Biochemist: An isoleucine on one of the target's strands sits amid a cluster of binder side chains. Which proteins are we looking at?

The target is a BLUF domain-containing protein from Flavobacteriaceae: MRYAISYVSSAKNNISEKEVEEILDSAEEYNNTGDITGLLLFSEGNFFQVIEGEEKKVRELFEDIKNDERHTNIIKLFEKPIHKPAFDGYRSDYVTENTKFNSAKLRDYHRHVEVLDTKTQQAVENVLRAFIY

The starting design is a 73-residue minibinder: MSLKERKKIKYKEAKKFIKENLDEDEQKLAEEYKEKKLNGGEVTMEEFIDMDFDSEIYYYILLYILYAKYEEQ

Structural biologist: That is target I75, met by the binder's middle loop and helix 4. Helix 4 also reaches the target helix carrying A123 and N126, while helix 1 lies near target S10 and E44. All structures and binding effects here are computed, with nothing measured at the bench.

Biochemist: What do K19E and D54S do to the binder?

Structural biologist: The pair is predicted to be neutral. Position 19 in helix 1 has no lasting target contact with either charge, and loop residue 54 only gives up a glancing touch on target N126. The start remains the working design.

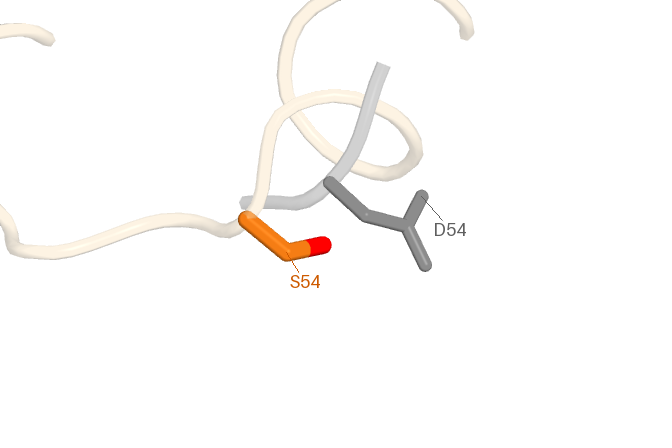
D54S, with no target residue near enough to draw; close-ups show old side chains gray, new ones orange and target residues blue. Here and below, any dashes link polar atoms that lie close in one sampled model; the discussion ignores those that don't recur across predictions.

Biochemist: And K37M, in helix 2?

Structural biologist: Predicted affinity rises, so this becomes the working design. The lysine lay against target N73 and hydrogen-bonded to the I74 backbone. Methionine forfeits that bond but reaches both N73 and I75, and binder V43 now meets I75 too. Nonpolar cover for the isoleucine seems worth more than the bond.

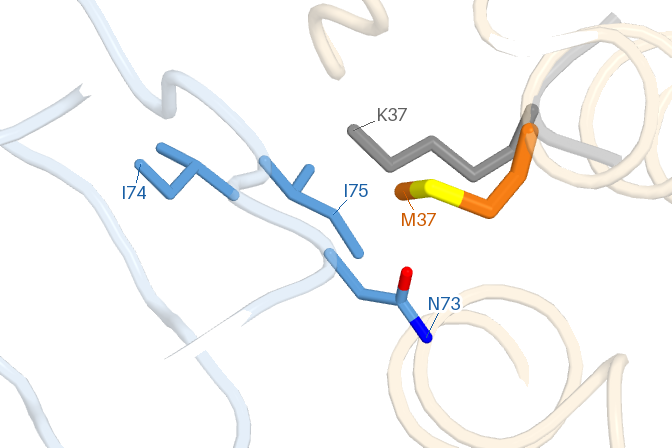
K37M beside target N73, I74 and I75.

Biochemist: How about S55T with Y67Q, both in helix 4?

Structural biologist: That mutant underperforms in silico and is dropped. Threonine only grazes target N126 and R129, where serine sat snugly. Glutamine hydrogen-bonds to target S10 and N46 but lacks the tyrosine ring's packing against N46. Looser packing at either position could be responsible.

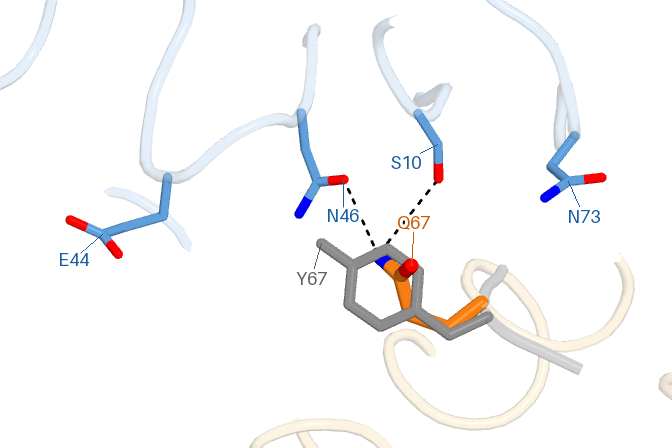
Y67Q with target S10, E44, N46 and N73.

Biochemist: What of E42D plus S55P?

Structural biologist: Predicted affinity hardly moves, and neither is kept. The shorter acid at loop position 42 still forms the salt bridge with target K66. Proline stays against target N126, though it leaves R129.

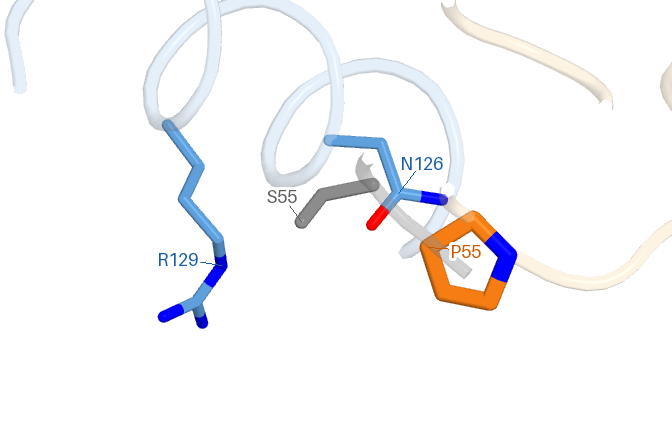
S55P near target N126 and R129.

Biochemist: Take Y58F, Y59M and E72G together.

Structural biologist: They are predicted to be beneficial, and all join the working design. In helix 4, F58 keeps target A123 and N126 while losing V127, and M59 takes over the contact with A130. Binder D50 gains a backbone hydrogen bond to target K119. Position 72, in the tail, never engages the target. Less polar side chains may suit these alanines, but no substitution can be credited alone.

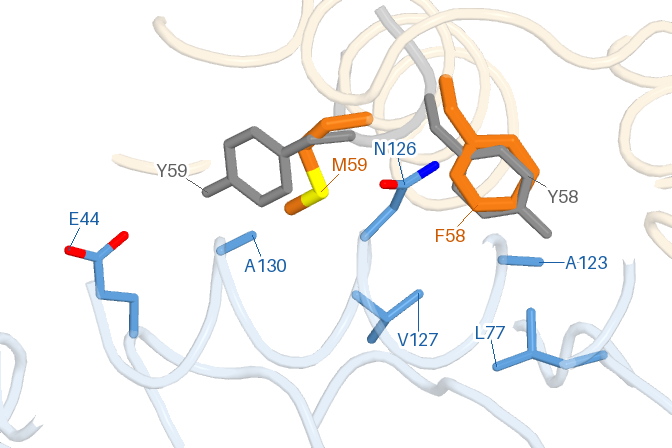
Y58F and Y59M with target residues including A123, N126, V127 and A130.

Biochemist: What happens with K10R in helix 1?

Structural biologist: It is neutral in silico, so lysine stays. Arginine loses the salt bridge to target E44, which is apparently dispensable, perhaps because binder R6 pairs with the same glutamate.

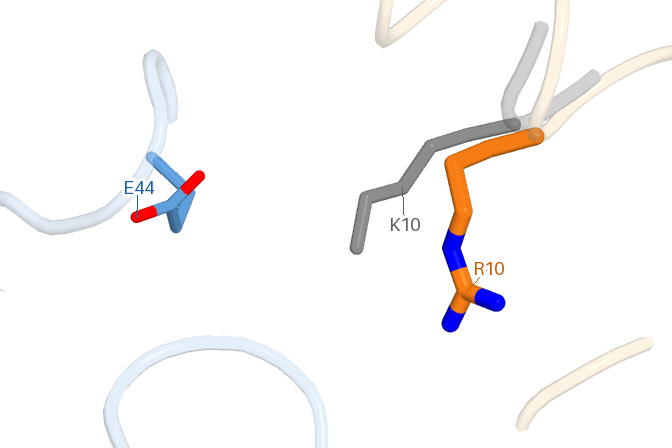
K10R and target E44.

Biochemist: And M45Y, I65V and L66Y?

Structural biologist: Predicted affinity falls sharply, and the mutant is discarded. Loop residue 45 keeps its backbone bond to target K76 but trades I75 for A123. In helix 4, the shorter V65 no longer reaches I75. Y66 adds hydrogen bonds to target S9 and S10 but loses V8 and the backbone bond to N73, while binder K7 lets go of S10 and A11. The new bonds probably cannot offset the thinner cover on I75 and the disturbed helix 1.

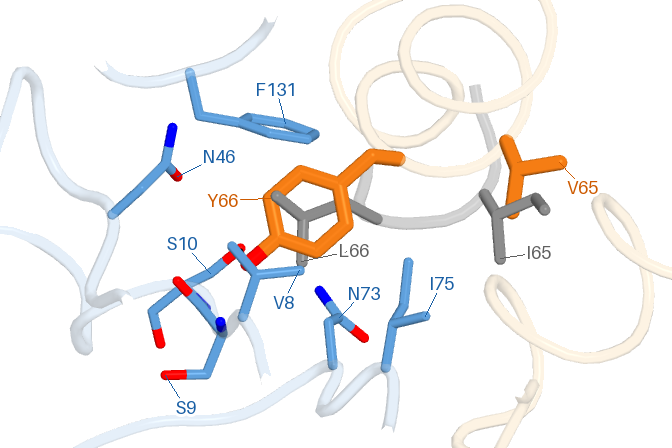
L66Y and I65V with target residues including V8, S9, S10, N73 and I75.

Biochemist: What about L3M, near the start of helix 1?

Structural biologist: No real change is predicted, so leucine is retained. Methionine keeps target G45 and also reaches I15, but the extra contact at this edge appears to add little.

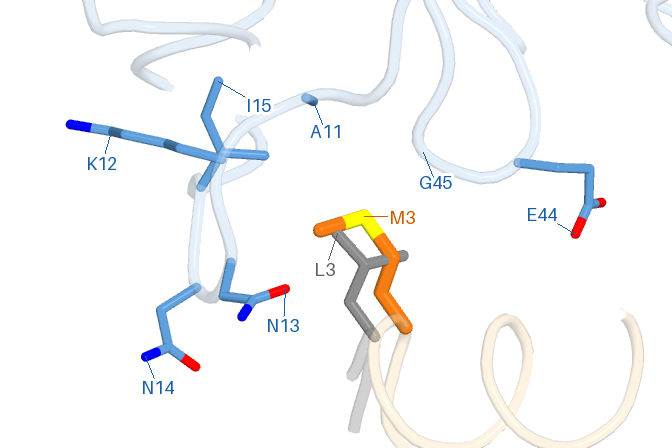
L3M with target residues including N13, I15 and G45.

Biochemist: How does I49P with F53S fare?

Structural biologist: It is predicted to be deleterious and is set aside. I49 in helix 3 rested against target K119 and A123; proline meets neither, and binder D50 loses its bond to K119. Proline lacks an amide hydrogen and may distort this helix. Loop residue F53 only brushed target N126, though its loss could also contribute.

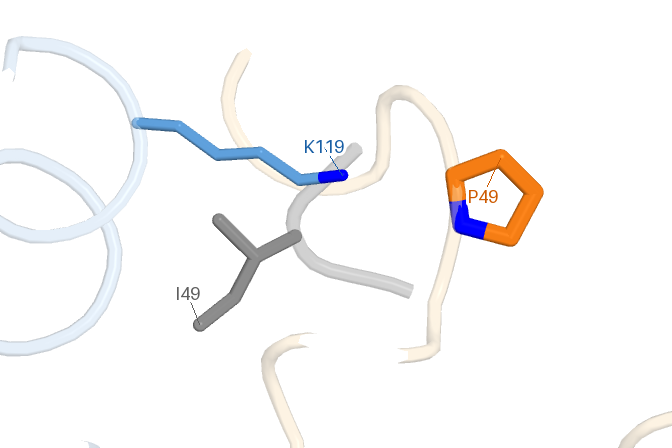
I49P near target K119, with the old binder laid onto the new pose.

Biochemist: Consider K7V, S55I and L66I.

Structural biologist: This mutant underperforms badly in silico, leaving the working design unchanged. Valine in helix 1 cannot make the lysine's hydrogen bonds to target S10 and the A11 backbone. I55 still meets target N126. I66 keeps I75 and gains F131 but loses V8 and S9, and binder V43 and M45 come off I75. Both the lost bonds and the altered packing are plausible causes.

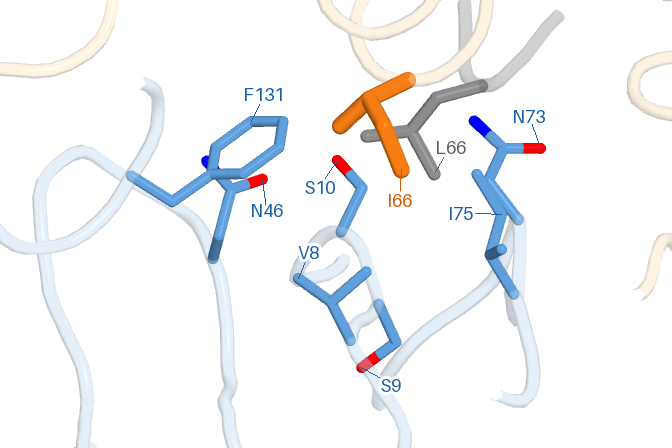
L66I with target residues including V8, S9, I75 and F131.

Biochemist: And Y67W alone?

Structural biologist: Predicted affinity drops steeply, so tyrosine stays. Tryptophan lies against target S10 and N46 but makes no hydrogen bond to N46. Glutamine offered the bond without the packing, so I infer that this spot favors both, as tyrosine provides. The indole may also be too bulky.

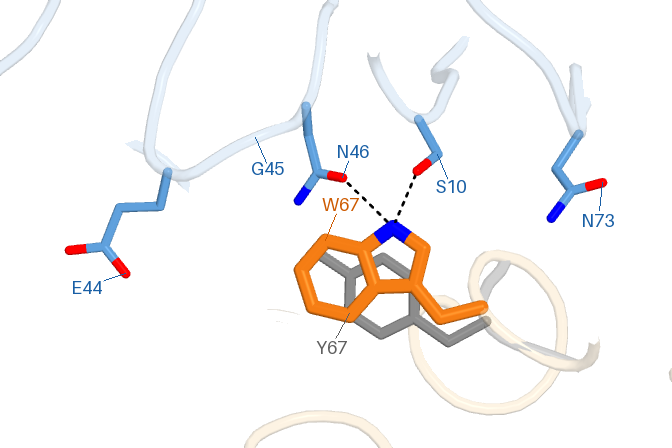
Y67W with target residues including S10 and N46.

Biochemist: What do T44S and F53L give?

Structural biologist: The mutant outperforms in silico and becomes the working design. In the loop, S44 touches target K76 and hydrogen-bonds to its backbone just as threonine did. L53 has no lasting target contact, and binder L66 loses target V8. The contacts don't explain this gain.

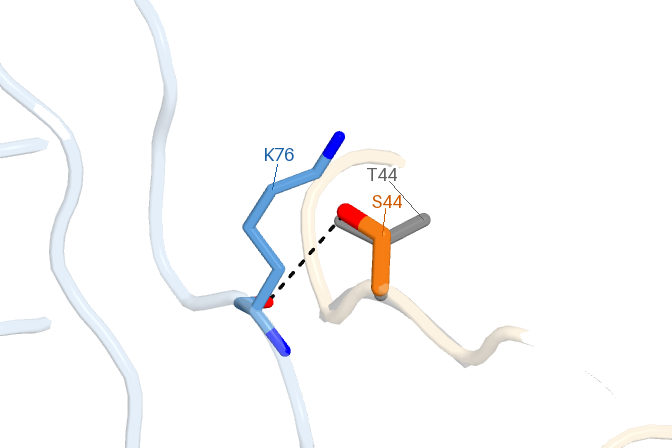
T44S beside target K76.

Biochemist: How about R6Y, L62E and Y70F?

Structural biologist: They are predicted to be strongly deleterious and are not kept. Y6 loses the salt bridge to target E44, and F70 lacks the hydroxyl that bonded to target N13. In helix 4, E62 abandons target V8 and I75 for A123 and a hydrogen bond to N126. A carboxylate probably suits that hydrophobic patch poorly, though any of these losses could matter.

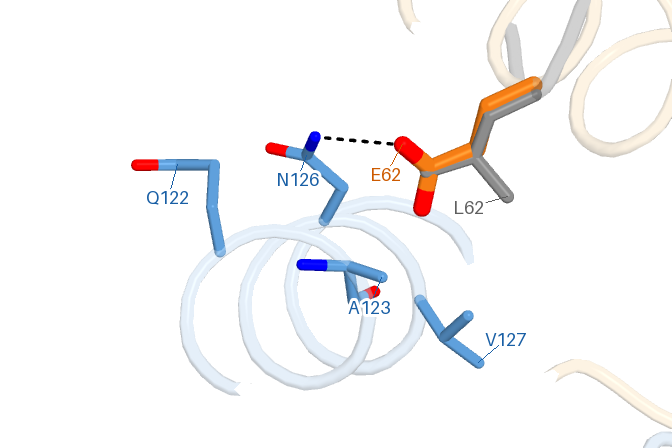
L62E with target Q122, A123, N126 and V127, the old binder laid onto the new pose.

Biochemist: And S55P, now paired with Y64F?

Structural biologist: Predicted affinity holds level, and the working design stands. Proline replaces serine's hydrogen bond to target N126 with simple packing, again apparently at no cost. Position 64 in helix 4 does not engage the target with either ring.

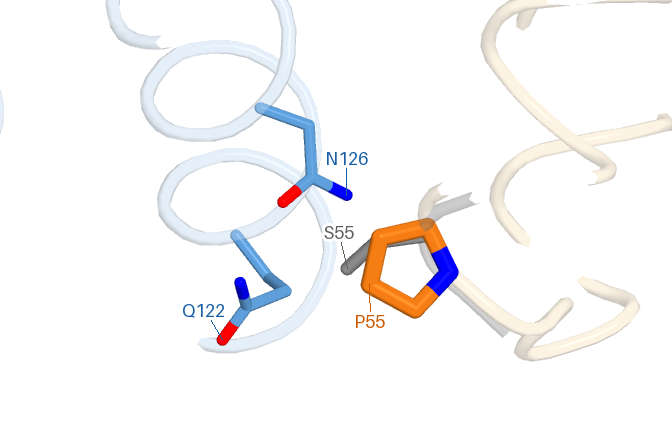
S55P near target Q122 and N126.

Biochemist: What comes of I49Y, D52Y and L62V?

Structural biologist: A large fall in predicted affinity, so none is carried forward. Y49 still meets target K119 and A123, and loop residue 52 loses only a faint touch on K119. V62 scarcely reaches target V8 and I75, and binder K7 loses its bonds to target S10 and A11. As with glutamate, position 62 may miss leucine's nonpolar reach, but neither substitution is isolated.

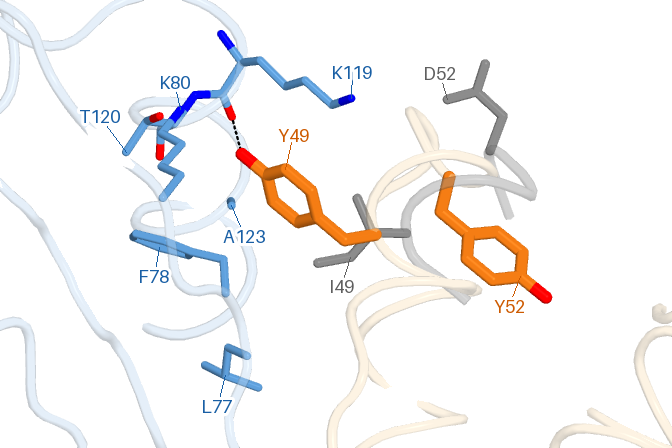
I49Y and D52Y with target residues including K119, T120 and A123.

Biochemist: What about M45E by itself?

Structural biologist: It is predicted to be severely deleterious, so methionine stays. Glutamate finds a salt bridge with target K66 but gives up I75, L77 and the backbone bond to K76. The binder settles differently, and its K7 loses target S10 and A11. An ion pair seems a poor substitute for this hydrophobic anchor.

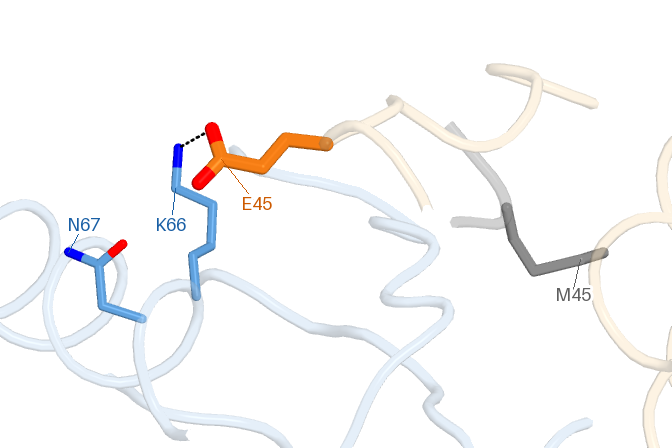
M45E with target K66 and N67, the old binder laid onto the new pose.

Biochemist: And K7I, V43T and M45W?

Structural biologist: The mutant underperforms by a wide margin in silico and is rejected. I7, like valine, loses the lysine's hydrogen bonds. T43 adds a backbone bond to target I74 but stops covering I75. W45 preserves methionine's contacts, so the loss may lie more at positions 7 and 43, although its bulk cannot be excused on this evidence.

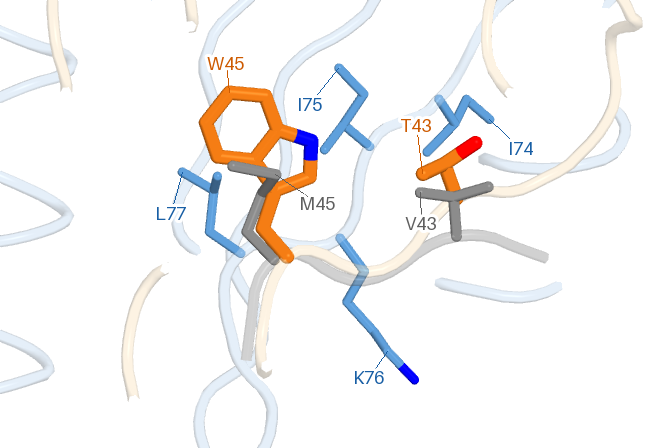
M45W and V43T with target I74, I75, K76 and L77.

Biochemist: Which design comes out best overall?

Structural biologist: The one carrying K37M, T44S, F53L, Y58F, Y59M and E72G. It far outperforms the start in silico, with a confidently predicted interface.

Its sequence is: MSLKERKKIKYKEAKKFIKENLDEDEQKLAEEYKEKMLNGGEVSMEEFIDMDLDSEIFMYILLYILYAKYEGQ

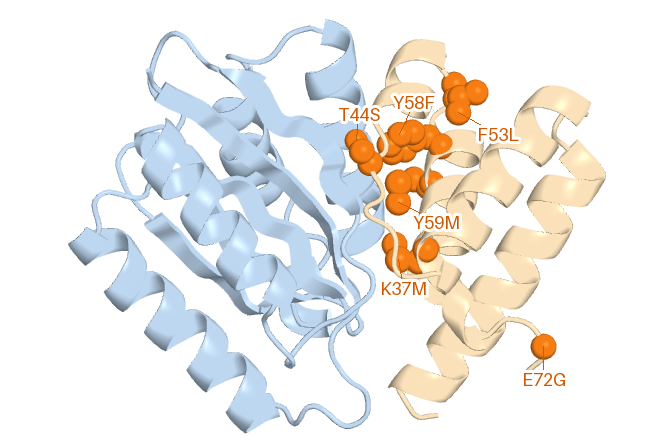
The final complex, target pale blue and binder pale orange, with side chains that differ from the start as orange spheres.

Biochemist: So what does this target want from a binder?

Structural biologist: The predictions favor aliphatic side chains around target I75, supplied by binder M37, V43, M45, L62, I65 and L66, with the loop's backbone bonded to target K76. Binder I49, F58 and M59 give nonpolar cover to the target helix from K119 to A130. On the polar side, they favor tyrosine at 67 for target N46, and apparently lysine at 7 for target S10 and the nearby backbone. Positions 3, 10, 42 and 55 tolerate some change.

The clearest things to avoid are an acid at 45 and tryptophan at 67. Mutants with combined substitutions also caution against a charged or shorter residue at 62, a shorter one at 65, proline at 49, and replacing L66 or K7. In these models, extra hydrogen bonds or salt bridges do not make up for uncovering I75.